# Nanobody substitutions against a LexA family protein, one variant at a time

The target is a LexA family protein from Erysipelotrichales.

Target sequence: MPTSYKEYFANYAKGDSMIGAGINDGDLLVFEKTNVLDNGSIGAFCVDNEEAVCKRIRKSEQGLIMLLPANEKYDPIIVDVENTCFRIVGKLALVISKR

Starting nanobody, numbered straight along the chain: QVQLQESGGGLVQAGGSLRLSCAASGRTDSIFYMGWFRQAPGKEREFVAAIILRSGKTYDADSVKGRFAISRDNAKNTVYLQMNSLKPEDTAVYYCAASGRKILSVNSERYSYWGQGTQVTVSS

Co-folded model of the target and the binder:
């Protein structure tokens, strides 16, 4: 049987919007390249062709995409894909912190 | 410009229901979503619910989820807030708001148009 191929990419976390999920500014984030994520997963996303952000995705019963920070100081990004460009870039696979 | 007018506020017993209306007039083709905020005495203004006018999709604050339902009638340029199972802590001035931005927000600063407010009082 053929072995599945998975591609990965890495980027450094910028800012503190995900500190409640154990992601600190400057941590190395490793993402699996994918355009499919389970509800509640942390991933990398592009909204309205802007730079990718790291958030937790939640999908409402009505089909809104909610990109949730893990920090109460920040607001969720709420997207209706019928009206706004939205792309899943990757699934968070690993967080590498330096102490 | 867009003008917003709320109606339907009043006094209601706990456990009761009330429906608020917000009629929009003027350049209503410039708005993308409408919502409701509320402000209780001594508290900050808080998000309640919003609806995307084109799609009818809604987003509700956790504090009202399952009890309040926002809806729209685009032919009348009107949104509604159906409030059920009302509690004394729902007592507030309720404000209708509208935004021309394409990303829905819970932040009041993202709403360009506001009504004057309607009082809702829930007695215990």
């Amino acid at each position: 049987m053929p072995t599945s191929y998975k591609e990965y990419f890495a980027n450094y976390a910028k800012g503190d919007s995900m500190i409640g999920a154990g992601i600190n500014d400057g941590d190395l984030l490793v993402f699996e390249k994918t355009n499919v994520l389970d509800n509640g997963s942390i991933g990398a996303f592009c909204v309205d062709n802007e730079e990718a952000v790291c958030k937790r995705i939640r999908k409402s019963e009505q089909g809104l995409i909610m990109l949730l920070p893990a920090n109460e100081k920040y607001d969720p990004i709420i997207v209706d894909v019928e009206n706004t460009c939205f792309r899943i870039v990757g699934k968070l696979a690993l967080v590498i912190s330096k102490r | 410009q867009v003008q917003l007018q709320e109606s339907g506020g009043g006094l209601v017993q706990a456990g009761g229901s009330l429906r608020l209306s917000c009629a929009a007039s003027g350049r209503t083709d410039s708005i993308f979503y409408m919502g409701w905020f509320r402000q209780a005495p001594g508290k900050e203004r808080e998000f309640v619910a919003a609806i995307i006018l084109r799609s009818g999709k809604t987003y509700d604050a956790d504090s009202v989820k399952g009890r309040f339902a926002i809806s729209r009638d685009n032919a009348k340029n009107t949104v509604y807030l159906q409030m059920n199972s009302l509690k004394p802590e729902d007592t507030a001035v309720y404000y209708c708001a509208a935004s021309g931005r394409k990303i829905l927000s819970v932040n009041s600063e993202r709403y360009s148009y506001w009504g004057q407010g309607t009082q809702v009082t829930v007695s215990s």

Every structure and every binding outcome below is a computer prediction; none was measured in the lab.

## K to I at position 57

K57 is in CDR2. In the starting design it lies against the target's Q62, L64 and D80, and its charge forms salt bridges with D80 and E82. The substitution puts a branched, uncharged side chain there.

The variant is predicted to bind much more weakly, so the starting design remains the current lead. The model gives no reliable placement for I57, so its new contacts can't be read. A likely reason is charge: isoleucine cannot pair with the two acids that lysine reaches.

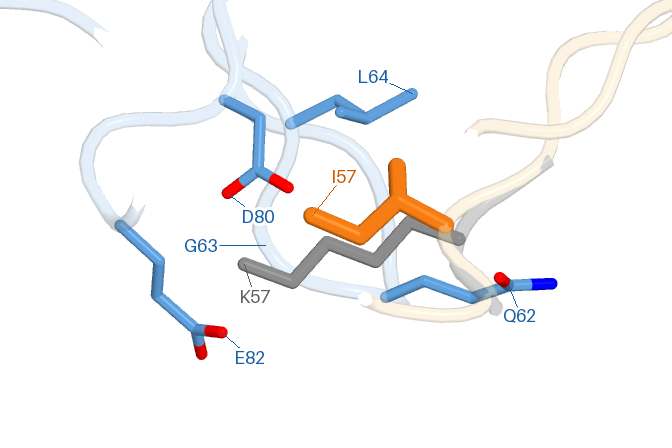
Close-up of K57I laid onto the earlier design's pose, with the old side chain in gray, the new one in orange and target residues Q62, G63, L64, D80 and E82 in blue. These views use one predicted model apiece and draw its polar contacts as dashes; a bond that most other predictions lack is treated as absent in the text.

## K to H at position 57, Y to H at position 59, I to F at position 103

This variant changes two CDR2 residues and one in CDR3. K57 has the contacts just described. Y59 rests on the target's M66 and I78, both hydrophobic, and I103 sits against V47.

It is far inferior to the current lead by the score, and none of the three substitutions is kept. The predicted pose is too uncertain to assign contacts to H57, H59 or F103. Histidine is a weaker stand-in for lysine's full positive charge, which may contribute, but with three changes at once the blame can't be divided.

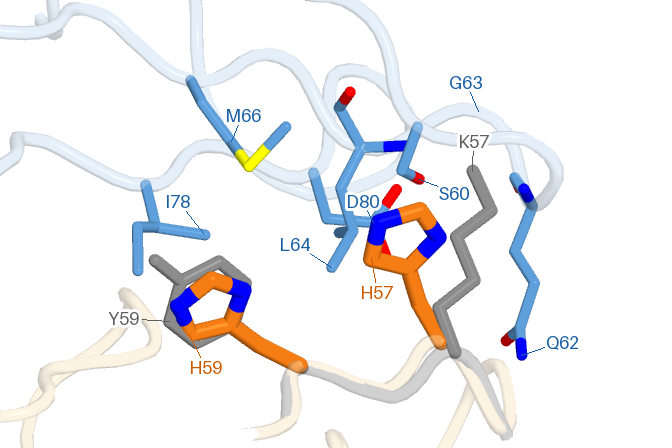
Close-up of K57H and Y59H laid onto the earlier design's pose, with target residues S60, Q62, G63, L64, M66, I78 and D80.

## R to S at position 54, V to T at position 106

R54, in CDR2, only grazes the target's N83. V106, in CDR3, lies against D75. Both substitutions bring in small side chains with a hydroxyl group.

The pair is predicted to be harmless: the variant scores about level with the current lead, which stays unchanged. S54 now hydrogen-bonds to N83, while T106 has only marginal contact with D75, P76 and I78. The neighboring N107 also settles against D75. Perhaps the small gains and losses cancel, though the two substitutions were not separated.

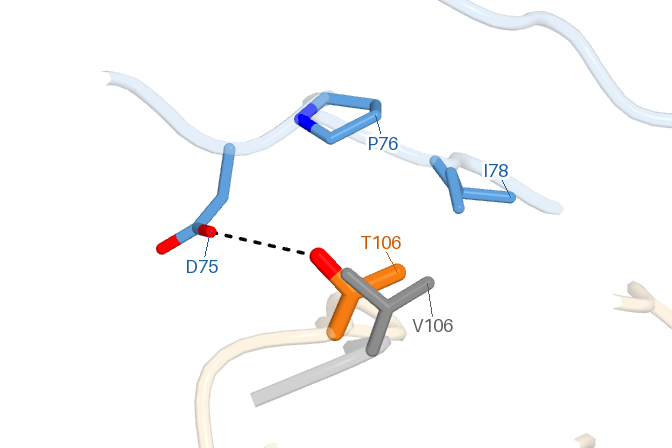
Close-up of V106T, with target residues D75, P76 and I78.

## I to Q at position 52, T to L at position 58, Y to L at position 59

All three positions are in CDR2. I52 leans on the target's D80. T58 makes two kinds of hydrogen bond to Q62, one from its backbone and one from its side chain. Y59 covers M66 and I78.

The modelled interaction gets much weaker, and the current lead is still the starting design. No dependable contacts can be assigned to Q52, L58 or L59. Leucine at 58 cannot make the side-chain hydrogen bond that threonine makes, which may be part of the cost, but this variant doesn't show which substitution does the damage.

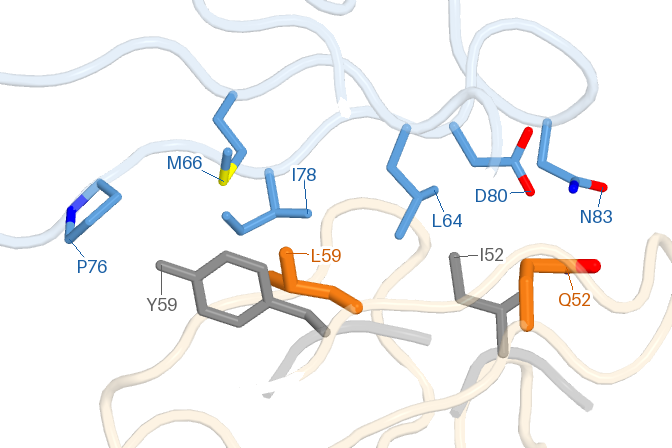
Close-up of Y59L and I52Q, with target residues L64, M66, P76, I78, D80 and N83.

## T to F at position 58, Y to L at position 59

Leucine is tried at 59 again, this time with phenylalanine at 58 and I52 left alone. As before, T58 hydrogen-bonds to the target's Q62 and Y59 covers M66 and I78.

This variant is predicted to bind more tightly than the starting design. It becomes the current lead, and F58 and L59 are carried forward. F58 gives up both hydrogen bonds and lies against Q62 instead; L59 keeps M66 but loses I78. Elsewhere, R54 gains a hydrogen bond to N83, and N107 rather than V106 now rests on D75. The larger surface of phenylalanine may help cover Q62, but the two substitutions came together, so neither can claim the gain.

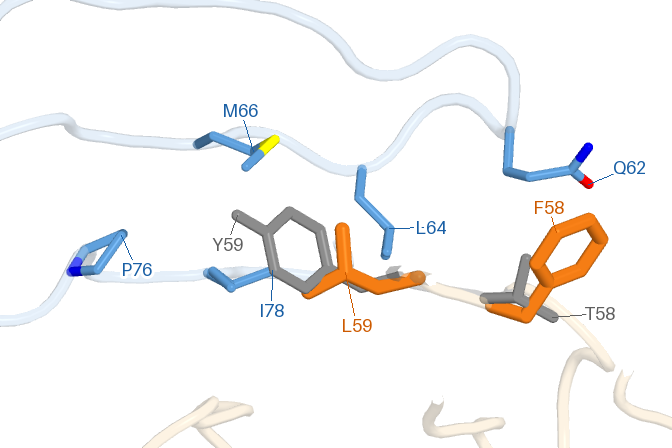
Close-up of Y59L and T58F, with target residues Q62, L64, M66, P76 and I78.

## K to D at position 57

In the new lead, K57 touches the target's L64 and D80 and still forms salt bridges with D80 and E82. This substitution reverses its charge.

It is predicted to be very harmful, and K57 stays. The model cannot place D57 with any confidence. The chemistry offers a simple likely reason: a negative side chain facing two negative target residues should be repelled where lysine is attracted.

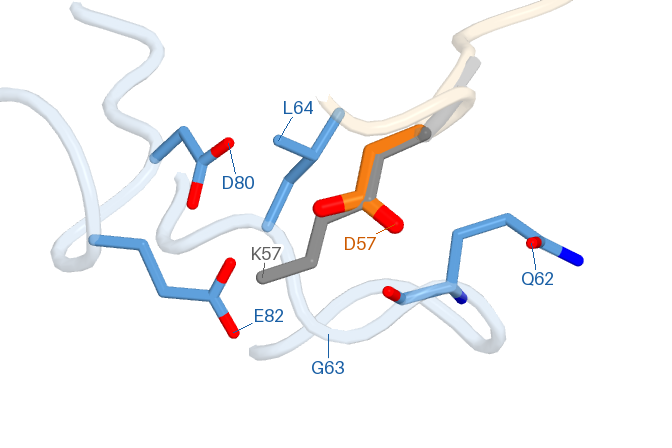
Close-up of K57D laid onto the earlier design's pose, with target residues Q62, G63, L64, D80 and E82.

## S to G at position 55

S55 is in CDR2 and hydrogen-bonds to the target's D80. Glycine removes the side chain altogether.

By the score, the variant is superior to the current lead and replaces it, so G55 joins F58 and L59. G55 itself has no lasting contact with the target, and K57 loses its salt bridge with E82. In return, R54 lies against N83 and hydrogen-bonds to it through its backbone. Those R54 contacts may offset what is lost, but the contacts alone don't fully explain the improvement.

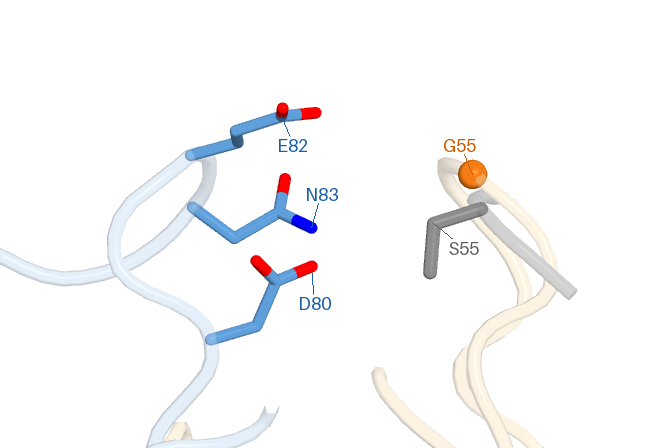
Close-up of S55G, with target residues D80, E82 and N83.

## F to S at position 32, I to V at position 52, I to T at position 103

This variant reaches all three CDRs, and each new side chain is smaller than the old one. F32, in CDR1, sits against the target's N83; I52 touches D80; I103 lies against V47 and I77.

The trio is predicted to be helpful. The variant becomes the current lead, and S32, V52 and T103 are carried forward. S32 no longer holds on to the target, V52 has only light contact with L64, D80 and N83, and T103 keeps I77 but not V47. Meanwhile K57 regains its salt bridge with E82, and K102 now lies along D48. The renewed charge pairing at K57 may be part of the benefit, but the three substitutions can't be ranked against one another.

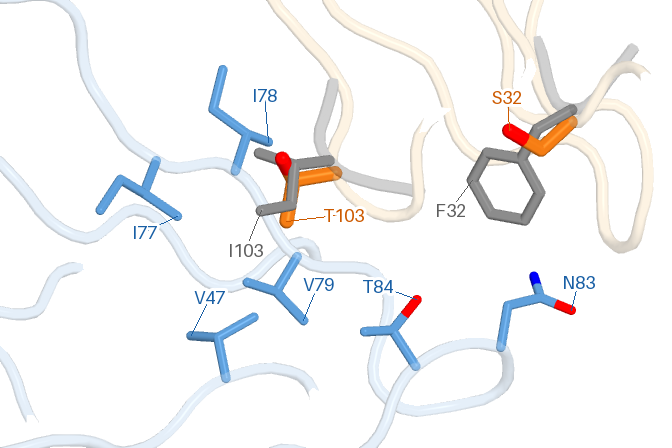
Close-up of I103T and F32S, with target residues V47, I77, I78, V79, N83 and T84.

## V to N at position 52

V52 touches the target's L64, D80 and N83 only lightly. Asparagine is polar and can hydrogen-bond.

Even so, the variant is predicted to bind more weakly, and V52 stays. N52 does form hydrogen bonds to D80 and N83, and T103 picks up contact with I78. The costs appear elsewhere: R54 loses both its backbone hydrogen bond to N83 and its contact there, and K57 again loses its salt bridge with E82. A plausible reading is that the new hydrogen bonds don't repay those losses.

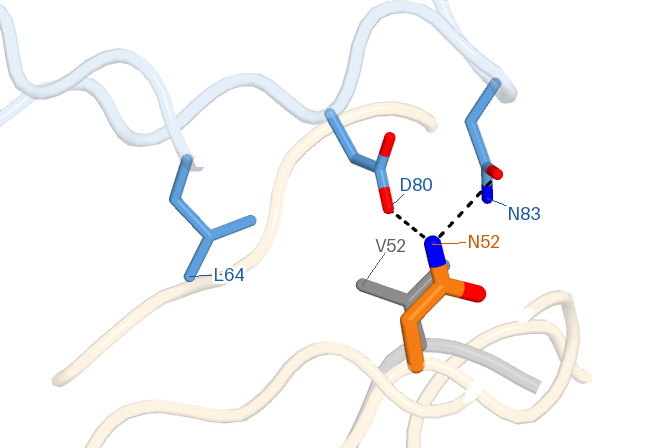
Close-up of V52N, with target residues L64, D80 and N83.

## K to Q at position 57, F to Q at position 58

In the current lead, K57 lies against the target's Q62, L64 and D80 and pairs with D80 and E82. Its neighbor F58 covers Q62. Both become glutamine, which is polar but uncharged.

The modelled interaction gets far weaker, and the lead doesn't change. Neither glutamine has a trustworthy position in the prediction. Losing the charge at 57 is a likely contributor, though the loss of the aromatic ring at 58 is mixed in with it.

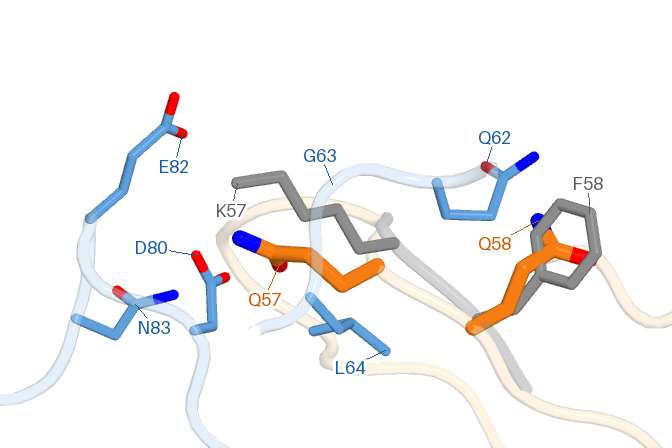
Close-up of K57Q and F58Q laid onto the earlier design's pose, with target residues Q62, G63, L64, D80, E82 and N83.

## K to R at position 57, F to R at position 58, T to G at position 103

Here position 57 keeps a positive charge, F58 gives way to a second one, and T103, which sits against the target's I77, loses its side chain.

The variant is far inferior by the score, so K57, F58 and T103 all remain. The whole binder shifts on the target. R57 ends up against V47, I77 and T84 instead of pairing with D80 and E82, R58 hydrogen-bonds to N83, and G103 lightly touches D75, P76 and I77. L59 gains I78, but the backbone hydrogen bonds from K102 to T84 and from L104 to I78 are lost, as is R54's contact with N83. The lost pairing at 57 may matter, but this variant is no clean test of arginine against lysine.

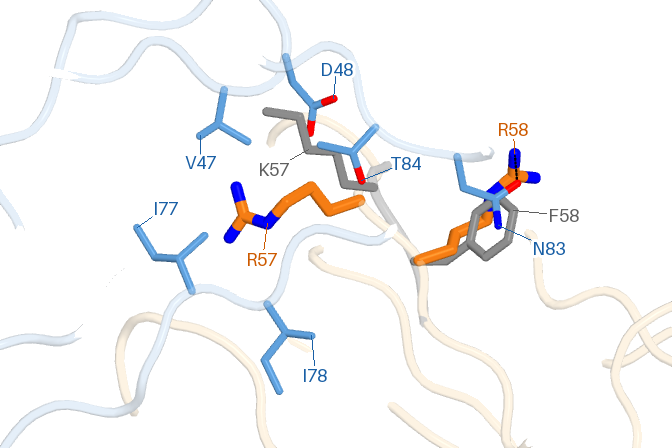
Close-up of K57R and F58R with the old binder laid onto the new pose, showing target residues V47, D48, I77, I78, N83 and T84.

## R to S at position 54, N to G at position 107

R54 now lies against the target's N83 and hydrogen-bonds to it through its backbone. N107, in CDR3, both touches D75 and hydrogen-bonds to it.

The pair is predicted to be very harmful, and the lead stands. S54 keeps the backbone hydrogen bond to N83 and adds one from its side chain. G107 has only slight contact with D75, and the binder's E109 now places a like charge near that acid. Loss of the asparagine side chain's polar contact is a reasonable suspect, but the two substitutions were not tested apart here.

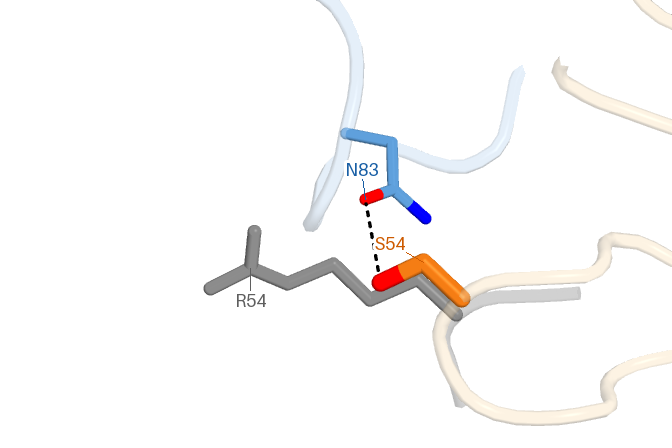
Close-up of R54S, with target residue N83.

## K to G at position 102

K102, in CDR3, lies along the target's D48, forms a salt bridge with it, and hydrogen-bonds to T84 through its backbone. Glycine keeps the backbone but has no side chain.

This single substitution is predicted to weaken binding greatly, so K102 is retained. G102 still makes the backbone hydrogen bond to T84, but everything at D48 is gone. That points to the lysine side chain, and probably its charge, as the part that matters.

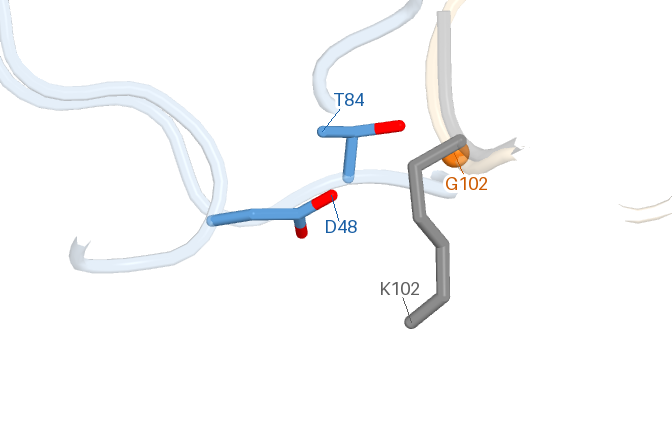
Close-up of K102G, with target residues D48 and T84.

## L to P at position 59

L59 has light contact with the target's L64, M66 and I78. Proline is also nonpolar, but its ring makes the backbone stiffer.

The variant scores far below the current lead, and L59 stays. The prediction doesn't settle on a position for P59. Since the side chain remains nonpolar, the rigid backbone is a more likely culprit than polarity.

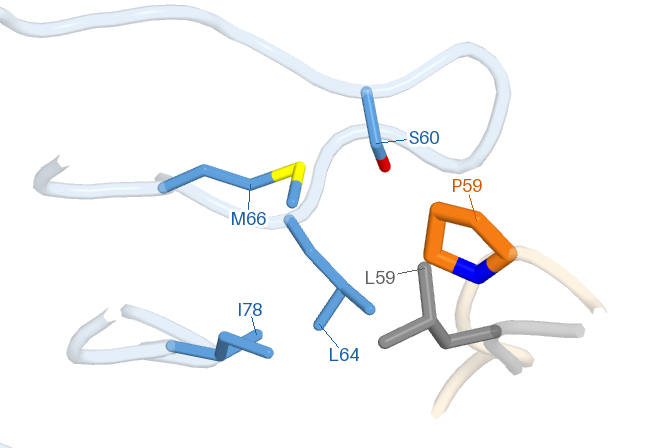
Close-up of L59P laid onto the earlier design's pose, with target residues S60, L64, M66 and I78.

## K to Q at position 57, N to Y at position 107

K57 still has its contacts with the target's Q62, L64 and D80 and its salt bridges with D80 and E82. N107 still touches and hydrogen-bonds to D75.

Together the substitutions are predicted to be very harmful, and neither is kept. No firm contacts can be read for Q57 or Y107. Glutamine's lack of charge is again a likely problem, while the bulk of tyrosine at 107 may add to it.

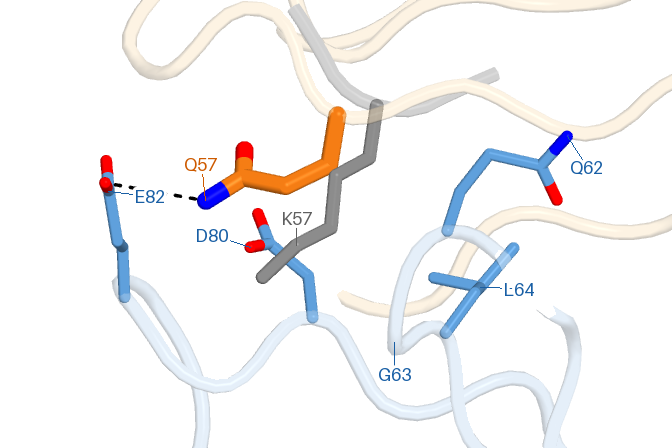
Close-up of K57Q, with target residues Q62, G63, L64, D80 and E82.

## K to T at position 102, T to S at position 103

K102 has its salt bridge to the target's D48 and its backbone hydrogen bond to T84, and T103 rests on I77. Both new side chains are small and carry a hydroxyl group.

The modelled interaction becomes much weaker, and the lead is unchanged. The contacts of T102 and S103 can't be determined with confidence. Threonine, like glycine, has no charge to offer D48, which may explain much of the drop; the share due to S103 is unknown.

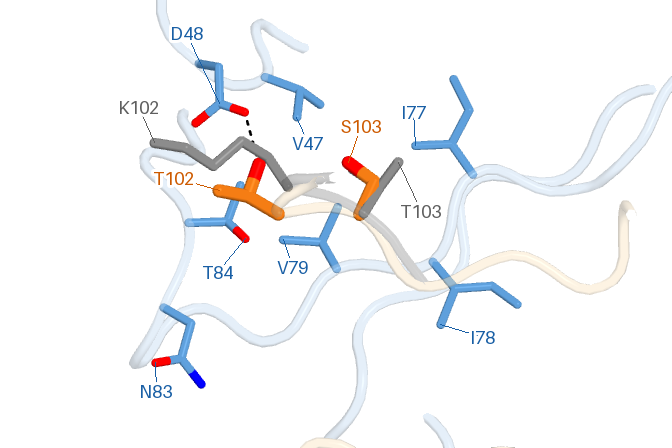
Close-up of K102T and T103S, with target residues V47, D48, I77, I78, V79, N83 and T84.

## F to Y at position 58

F58 lies against the target's Q62. Tyrosine keeps the aromatic ring and adds a hydroxyl group.

The score hardly moves: the substitution is predicted to be neutral, and F58 stays in the lead. Y58 still covers Q62 and also hydrogen-bonds to it. The shared ring probably accounts for the similar result, with the extra hydrogen bond bringing no visible gain.

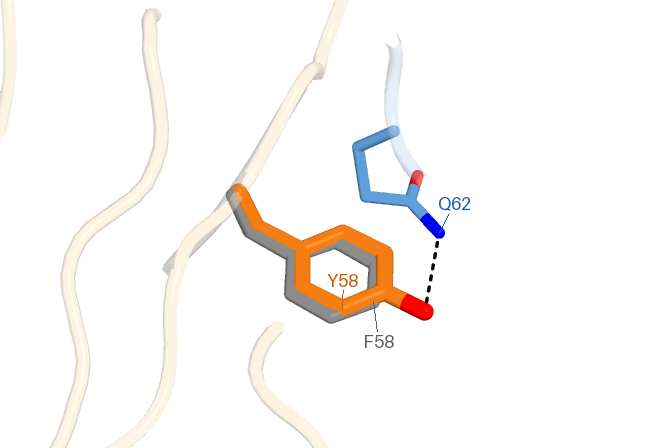
Close-up of F58Y, with target residue Q62.

## L to W at position 59

L59 makes the same light contacts with the target's L64, M66 and I78. Tryptophan is nonpolar in character too, but much larger.

This variant is predicted to bind far more weakly, so L59 is kept. W59 has no reliably modelled contacts. Its size is the likely difficulty, perhaps more than this spot can accommodate.

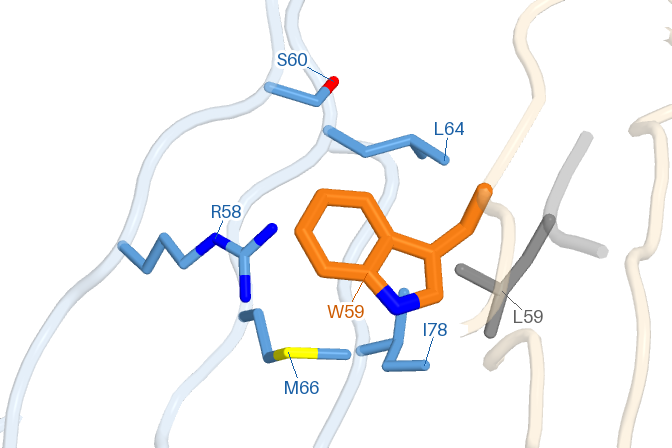
Close-up of L59W, with target residues R58, S60, L64, M66 and I78.

## The best design and what this target wants

The best design overall is the lead set by the F32S, I52V and I103T variant, which also carries T58F, Y59L and S55G. It is predicted to bind far more tightly than the starting nanobody, with moderate confidence in its interface.

Final sequence: QVQLQESGGGLVQAGGSLRLSCAASGRTDSISYMGWFRQAPGKEREFVAAIVLRGGKFLDADSVKGRFAISRDNAKNTVYLQMNSLKPEDTAVYYCAASGRKTLSVNSERYSYWGQGTQVTVSS

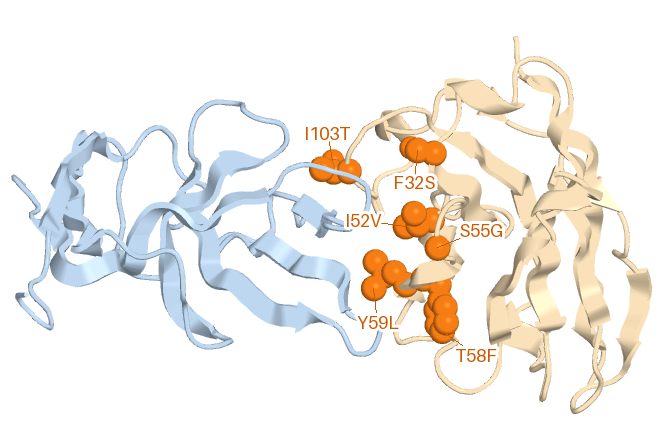
The whole final complex, with the target in pale blue, the binder in pale orange and the side chains that differ from the start as orange spheres.

The predictions favor two lysines facing the target's acids. At 57, lysine pairs with D80 and E82, and every replacement tried scores far worse. Isoleucine and aspartate show this alone; histidine, glutamine and arginine were tested only alongside other changes. At 102, lysine pairs with D48, and glycine alone is enough to undo the advantage.

Position 58 suits an aromatic side chain over Q62, with phenylalanine and tyrosine about equal. Position 59 accepts leucine in the best design, while proline and tryptophan are each strongly disfavored. Leucine also appears in a failed combination, so its surroundings matter.

Glycine is favored at 55. At 52, valine is preferred to asparagine: new hydrogen bonds are not worth having if they disturb R54 and K57. Threonine at 103 and serine at 32 belong to a successful group, but their separate effects are unknown. Asparagine at 107 appears suited to D75, though both of its replacements came with a second change.

In short, the predictions favor keeping positive charge opposite D48, D80 and E82, an aromatic ring over Q62, and a modest nonpolar side chain at 59. They advise against removing or reversing the charge at 57, removing it at 102, or forcing bulk or a rigid proline into 59.